The target was thioredoxin from Nosema.

Target sequence: MPLTVYKYAKKEQVEEKIKSLQTGAVIVFGIRPCGPCTVLESFINSWRPEISINLFELKAPEFEDMEDYRKKFDLKLFPTVSIVDKNMKIVETQIIPGGNKNVFINLVMKHKSLFE

Starting binder sequence: QSIEAIERELRRLERILENMPLDTYFLPDEEEEEEEEGLSPEERRQRRLMRIYYRLYRRYRRLKRRLQQ

Structure prediction before any mutation:
Amino acid sequence: MPLTVYKYAKKEQVEEKIKSLQTGAVIVFGIRPCGPCTVLESFINSWRPEISINLFELKAPEFEDMEDYRKKFDLKLFPTVSIVDKNMKIVETQIIPGGNKNVFINLVMKHKSLFE
Amino acid sequence: QSIEAIERELRRLERILENMPLDTYFLPDEEEEEEEEGLSPEERRQRRLMRIYYRLYRRYRRLKRRLQQ
């Protein structure tokens, strides 16, 4: 029931896992080094949501397909978070300035029905 | 030039890059030139910082590649 965090290197792994989960997902996009990305990552590591959430933490350069996802998710700034449905259709994407946990939580919980 | 010297420089660059006073970062490979017209003083400061970040990030990436070879 807790937060499950996936850290894949390839977009194909991300897409296969999302399809297999039969639920929506949270995708956190970051780069390394990036202080605000680290702030958000640190919060995610401690976060204990009341609902089960599948979260994909994708950070360049470890995530190798960021160039492809930059176009797909229209990524301009980091950190950025996208909410997707079980078919990986983008529901909402927001830049999370400063890695602000409240902005992040509000985005995710706004779409909590996708994770049920 | 030694592996240890490269690792030391990488740690130094990581500290600088991680601690830039920026709320958001551009993708390191962006070559987009942005006009400064109409920007507030704070927006101009942030763009200057991201240009510095970009230069240091390229050096960081080059050293990372050397270490992996």

All structures were computed, and every statement about binding was inferred from them without any measurement.

## Mutant 1

The starting minibinder, as the current lead, received N19→Q + D23→E + T24→H. N19, in helix 1, had no lasting contact. In the binder's loop, D23 lay against target P97 and G98, with a backbone hydrogen bond to G98, while T24 touched target L77 and P97. Predicted affinity decreased sharply. No reliable pose emerged, possibly because larger side chains crowded target P97.

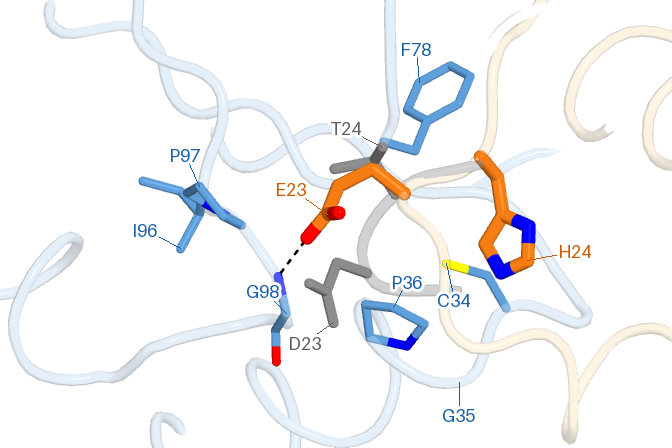
D23→E and T24→H near target P97 and G98, with old side chains gray, new ones orange and target residues blue. In every panel, a dashed line is a polar contact in that particular model; some don't hold up in repeat predictions, and the text doesn't count them.

## Mutant 2

E18→Q + D23→Y + T24→L combined the same loop positions with helix 1 residue E18, which hydrogen-bonded to target T38 and the backbones of C34 and G35. This mutant was predicted to bind far worse. Its placement was uncertain; the added loop bulk may have fitted poorly.

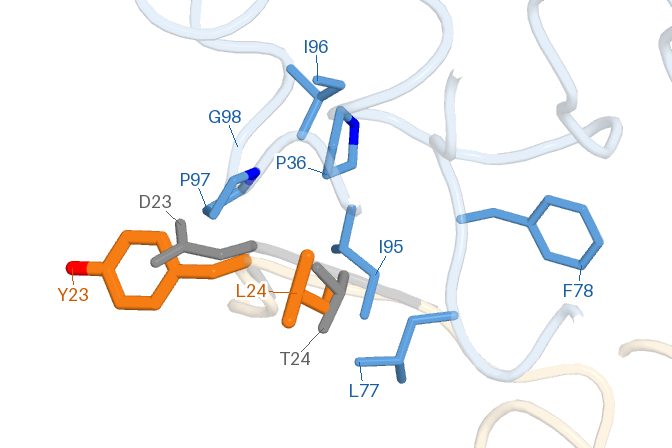
D23→Y and T24→L near target L77, P97 and G98.

## Mutant 3

L22→A + T24→F + Y25→F altered only the loop. L22 grazed target P36, T24 touched target L77 and P97, and Y25 rested on target C34 and P36, hydrogen-bonding backbone to backbone with F78. The set was predicted to destabilize the complex. Without a dependable pose, the new ring at 24 could not be separated from the other changes as a cause.

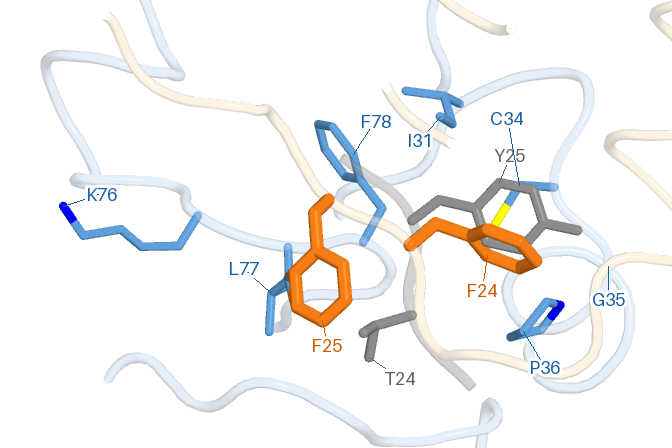
T24→F and Y25→F near target C34, P36 and L77.

## Mutant 4

In E14→K + E18→D + D23→M, the first change replaced a residue that brushed target P33, while the others involved E18's hydrogen bonds and D23's contact with target P97 and G98. Predicted affinity decreased, and the pose was unresolved. Aspartate, one carbon shorter than glutamate, may have fallen short of target T38.

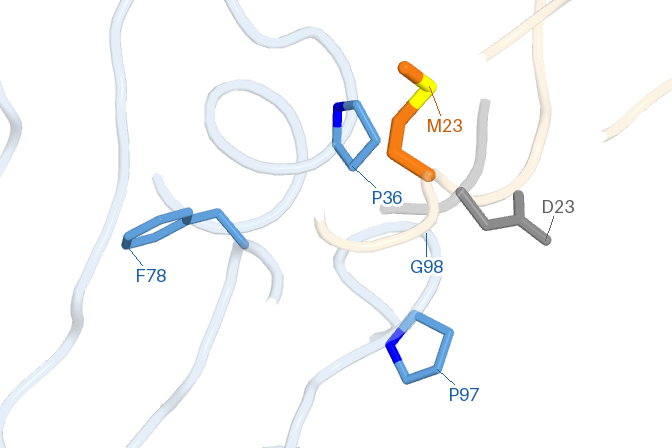
D23→M, overlaid on the earlier pose, near target P97 and G98.

## Mutant 5

E18→Q + Y25→I + P28→I changed the binder's partners for target T38, P36 and I31, respectively. Predicted affinity was essentially unchanged. Q18 kept hydrogen bonds to target C34 and T38, suggesting that a charge was unnecessary there. I25 met target I31 and C34 and preserved the backbone bond to F78, whereas I28 made no lasting contact and binder D23 no longer packed against target G98. The current lead was retained.

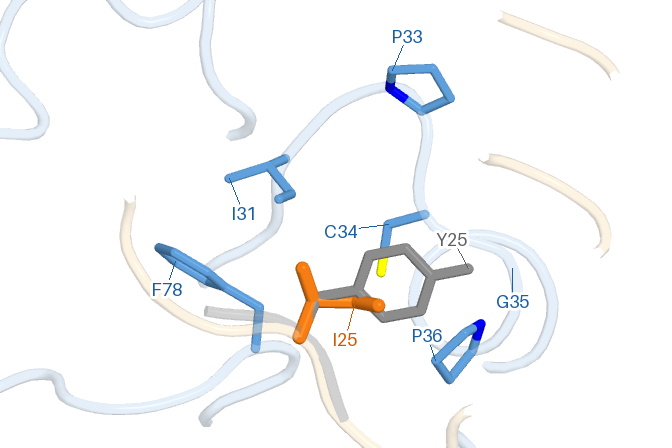
Y25→I near target I31, C34 and F78.

## Mutant 6

D23→S + P28→V + E30→S replaced loop residues that touched target P97 and G98, leaned on target I31, and formed a salt bridge with target R70, respectively. The mutant was predicted to bind worse. It could not be placed reliably, although losing both a charge pair and a stiffening proline may have loosened the loop.

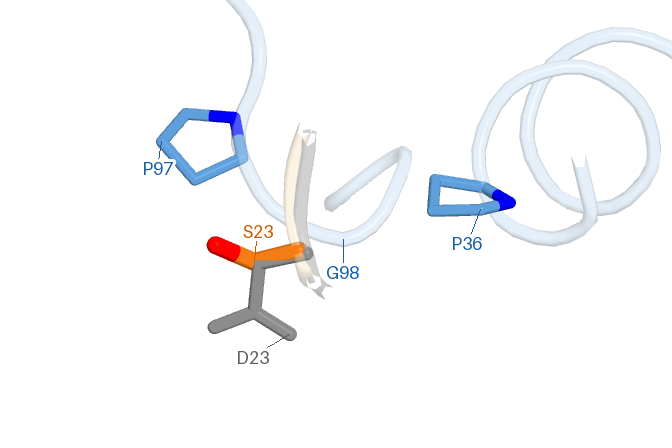
D23→S near target P36, P97 and G98.

## Mutant 7

D23→E + T24→K + Y60→D altered the pair beside target P97 and a helix 2 tyrosine resting on target P33. The mutant was predicted to bind about as well as the current lead, which stayed in place. It adopted a different pose, in which none of the new residues held a contact, so it revealed little about their fit at the original site.

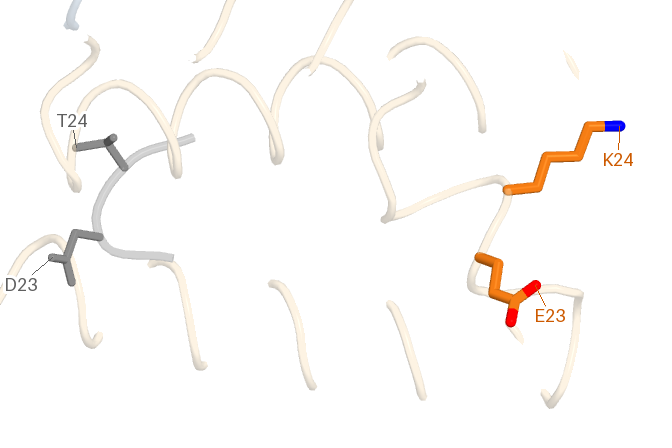
D23→E and T24→K, with the old binder overlaid on the new pose and no target residue close enough to draw.

## Mutant 8

E18→D + F26→I + E30→D shortened the acids that reached target T38 and R70 and removed a loop ring lying on target L77. These changes were predicted to destabilize the complex severely. No credible pose remained. As in mutant 4, aspartate at 18 may have lacked reach, though it was never tested alone.

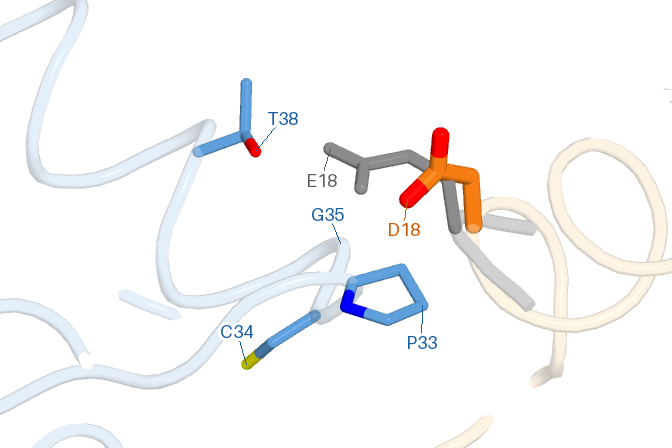
E18→D near target C34, G35 and T38.

## Mutant 9

With E18→F + T24→Y + E30→L, larger or more hydrophobic residues replaced those contacting target T38, P97 and R70, respectively. A large decrease in predicted affinity followed. The binder had no well-defined position, perhaps because rigid rings at 18 and 24 were hard to accommodate.

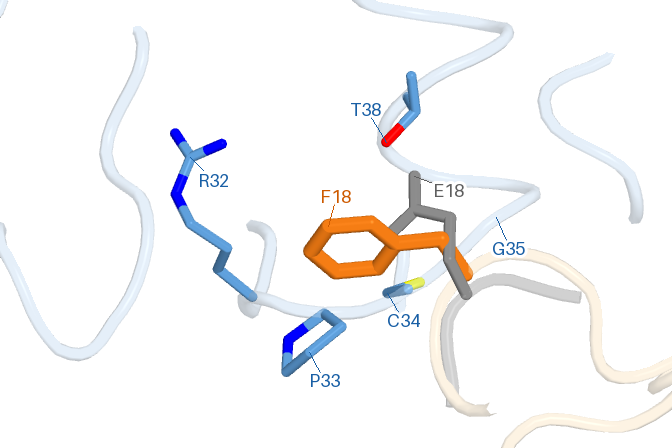
E18→F, overlaid on the earlier pose, near target C34, G35 and T38.

## Mutant 10

Y25→W + F26→Y + P28→A changed the loop's contacts with target C34 and P36, with L77, and with I31, respectively. Binding was predicted to be far worse, and the model gave no trustworthy arrangement. Tryptophan may have been too large for a site that had accepted tyrosine and isoleucine.

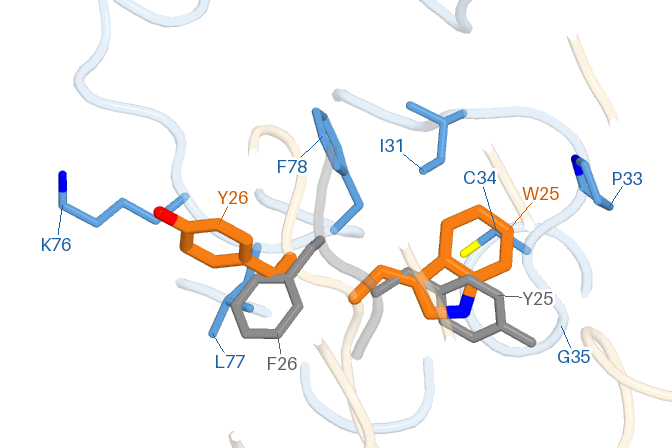
Y25→W and F26→Y near target C34, L77 and F78.

## Mutant 11

T24→L + Y57→L + Y60→W replaced the threonine against target L77 and P97 and two helix 2 tyrosines against target P33. The combination was predicted to destabilize the complex greatly. The pose was indeterminate, leaving both the bulkier residue 24 and the reshaped surface around target P33 as possible causes.

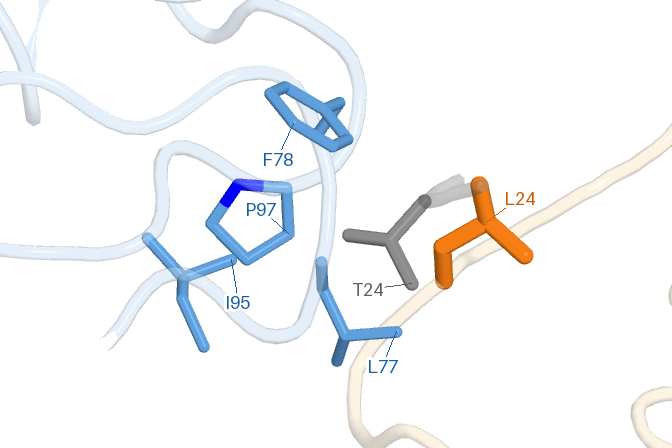
T24→L, overlaid on the earlier pose, near target L77 and P97.

## Mutant 12

L22→E + Y25→E + L27→S made three loop positions polar. L22 and Y25 had touched target P36, and L27 had packed against target R70 and F78. Predicted affinity decreased. No convincing pose was found, plausibly because charged and small polar groups covered the target's nonpolar surface poorly.

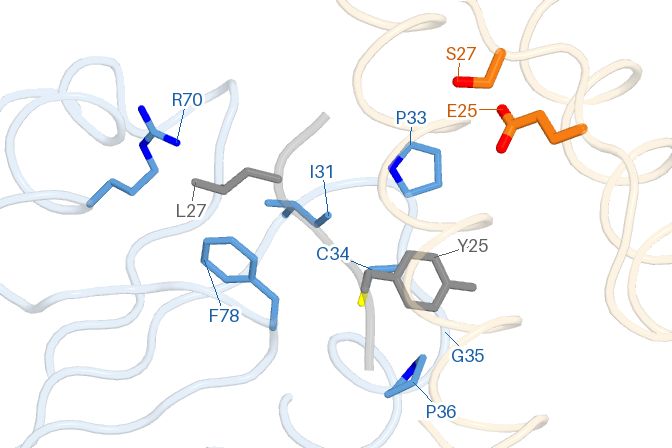
Y25→E and L27→S near target P36, R70 and F78.

## Mutant 13

E18→M + L27→F + M50→Q replaced the acid bonded to target C34 and T38, the leucine against target R70 and F78, and a helix 2 methionine without lasting contacts. The mutant was predicted to bind better and became the current lead.

M18 lay across target P33, C34, G35 and T38, keeping the backbone bond to G35. F27 met target I31 and A60 and formed a backbone hydrogen bond to R70, while Q50 grazed target K76 and L77. Binder L22 settled onto target P36 and G98 and binder F26 onto target R70, as D23 lost its contacts. Broader nonpolar packing may have outweighed the lost hydrogen bonds, but no change was isolated.

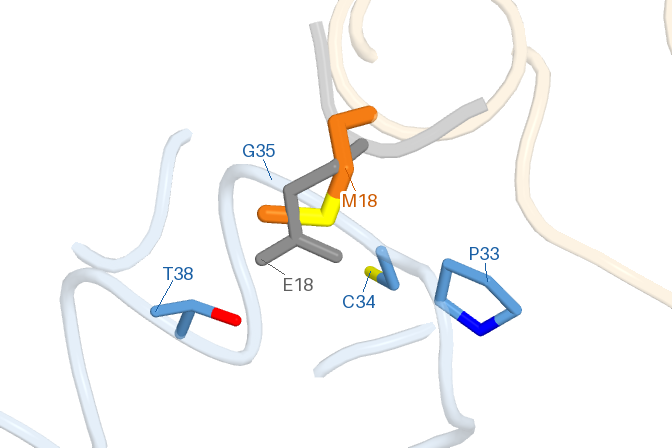
E18→M near target P33, C34, G35 and T38.

## Mutant 14

The new lead received L22→A + F27→K + Q46→M. L22 packed against target P36 and G98, F27 against target I31 and A60, and Q46, in helix 2, just reached target L77. Predicted affinity decreased steeply, with no secure pose. Trimming one hydrophobic residue and placing a positive charge near target R70 were both plausible causes.

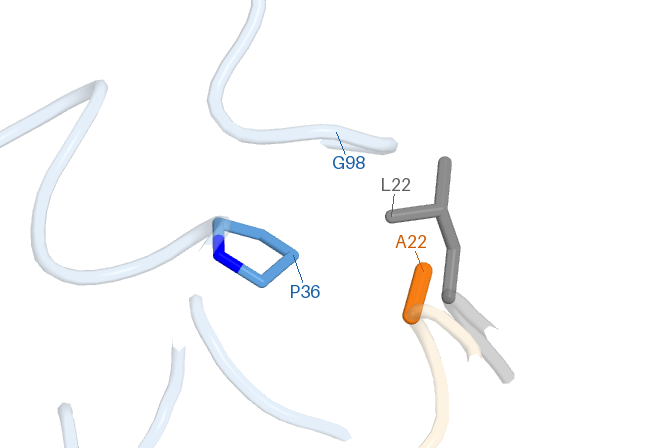
L22→A near target P36 and G98.

## Mutant 15

L17→K + F26→T + Y60→R replaced two residues against target P33 and a ring that now touched target R70 and L75 through F78. The complex was predicted to be strongly destabilized. Although the pose was unreliable, threonine probably could not cover the surface that phenylalanine had, and lysine at 17 may have suited the target's proline poorly.

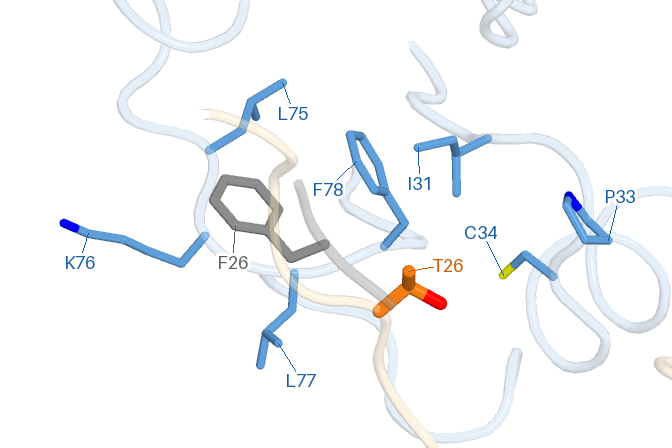
F26→T near target L75, K76, L77 and F78.

## Mutant 16

Of the residues changed in E30→M + Y54→L + Y60→R, only Y60 held a steady contact, with target P33. This mutant was predicted to bind much worse. In a shifted pose, R60 still touched target P33 but approached the like charge of target R32, M30 grazed target K76, and L54 stayed free. Binder D23 and T24 gained contacts while L22 and F26 lost some. Repulsion may have contributed in this pose, but the contacts did not establish a cause.

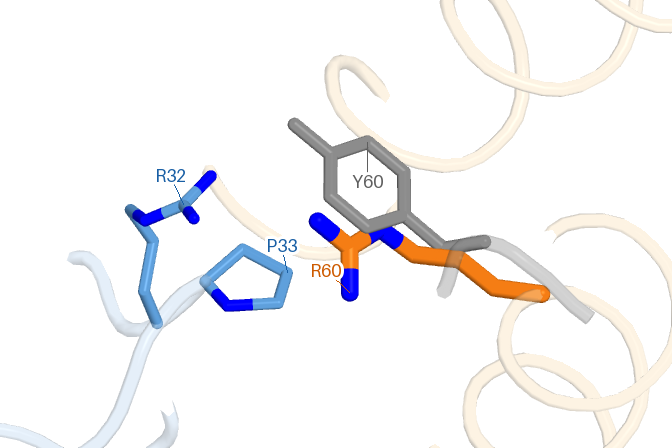
Y60→R near target R32 and P33.

## Mutant 17

Q1→M + R61→K + L67→Q changed the binder's N-terminus and two helix 2 positions, of which only R61 touched the target, at P61. Predicted affinity increased greatly, and this mutant became the current lead. None of the new residues held a contact. The pose shifted, returning binder D23 to target P97 and G98, while L22 left target P36 and G98 and F26 left target R70. The contacts did not explain so large a gain, which may have been indirect.

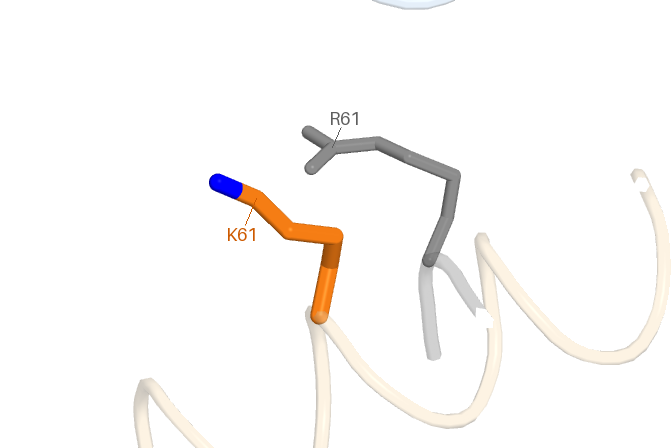
R61→K, with the old binder overlaid on the new pose and no target residue close enough to draw.

## Mutant 18

D29→K + R66→Q + Y60→R was applied to this lead, in which loop residue D29 formed a salt bridge with target R70 and the two helix 2 residues had no lasting contacts. Predicted affinity hardly moved, so the lead was kept. K29 and R60 sat near the like charges of target R70 and R32, respectively, and Q66 remained free. A new salt bridge from binder K61 to target E64 may have compensated, or these charges may have mattered little.

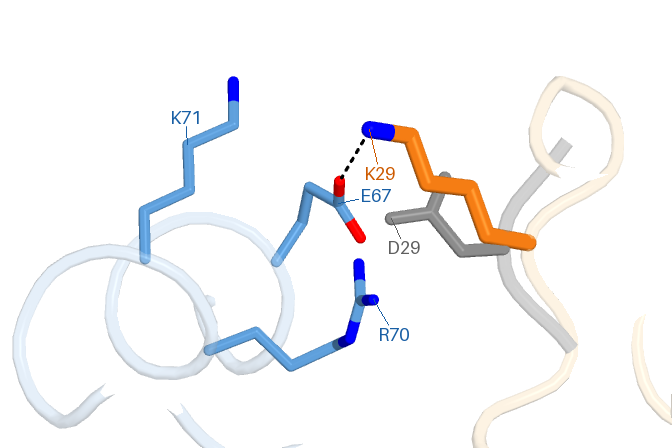
D29→K near target E67, R70 and K71.

## Mutant 19

In E30→M + Y54→L + R66→Q, only Y54 had engaged the target, hydrogen-bonding to the backbones of R32 and A60 and packing against A60 and P61. The mutant was predicted to bind about equally well and was not carried forward. L54 kept only the contact with target P61, and the other two made none, suggesting that the tyrosine's hydrogen bonds were dispensable. All three changes of mutant 16 had now been tolerated in other combinations on the newer lead, so their effects appeared to depend on context.

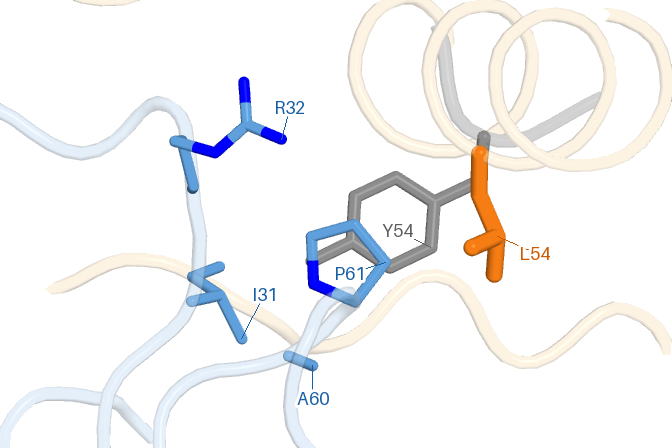
Y54→L near target R32, A60 and P61.

## What the predictions favored

The best design was mutant 17, carrying Q1→M + E18→M + L27→F + M50→Q + R61→K + L67→Q. It had a confidently modelled interface and was predicted to bind far better than the starting binder.

Final binder sequence: MSIEAIERELRRLERILMNMPLDTYFFPDEEEEEEEEGLSPEERRQRRLQRIYYRLYRRYKRLKRRQQQ

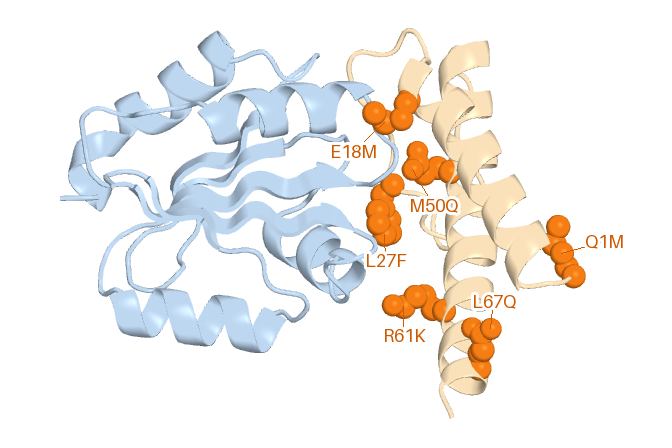
The final complex, with the target pale blue, the binder pale orange and side chains differing from the start as orange spheres.

The predictions favored nonpolar cover for target P33 through T38, supplied by binder L17 and a long, flexible M18. In the binder's loop, compact D23 and T24 fitted against target P97, and backbone hydrogen bonds joined positions 23 and 25 to target G98 and F78. Tyrosine or isoleucine suited position 25, F26 covered target L77, and F27 spanned target I31, M66, E67, R70 and F78. From helix 2, polar Q50 hydrogen-bonded to the backbones of target R32 and P33, Y53 bonded to target R32, and Y54 and Y57 rested on target P61. The binder's D29 salt bridge and Y54 hydrogen bonds appeared replaceable.

Because changes always came in threes, the features to avoid remained inferences. The predictions disfavored combinations with aspartate or phenylalanine at binder position 18, rings or leucine at 24, tryptophan at 25, and charged or small polar side chains in place of the hydrophobic residues at 17 and 25 through 27.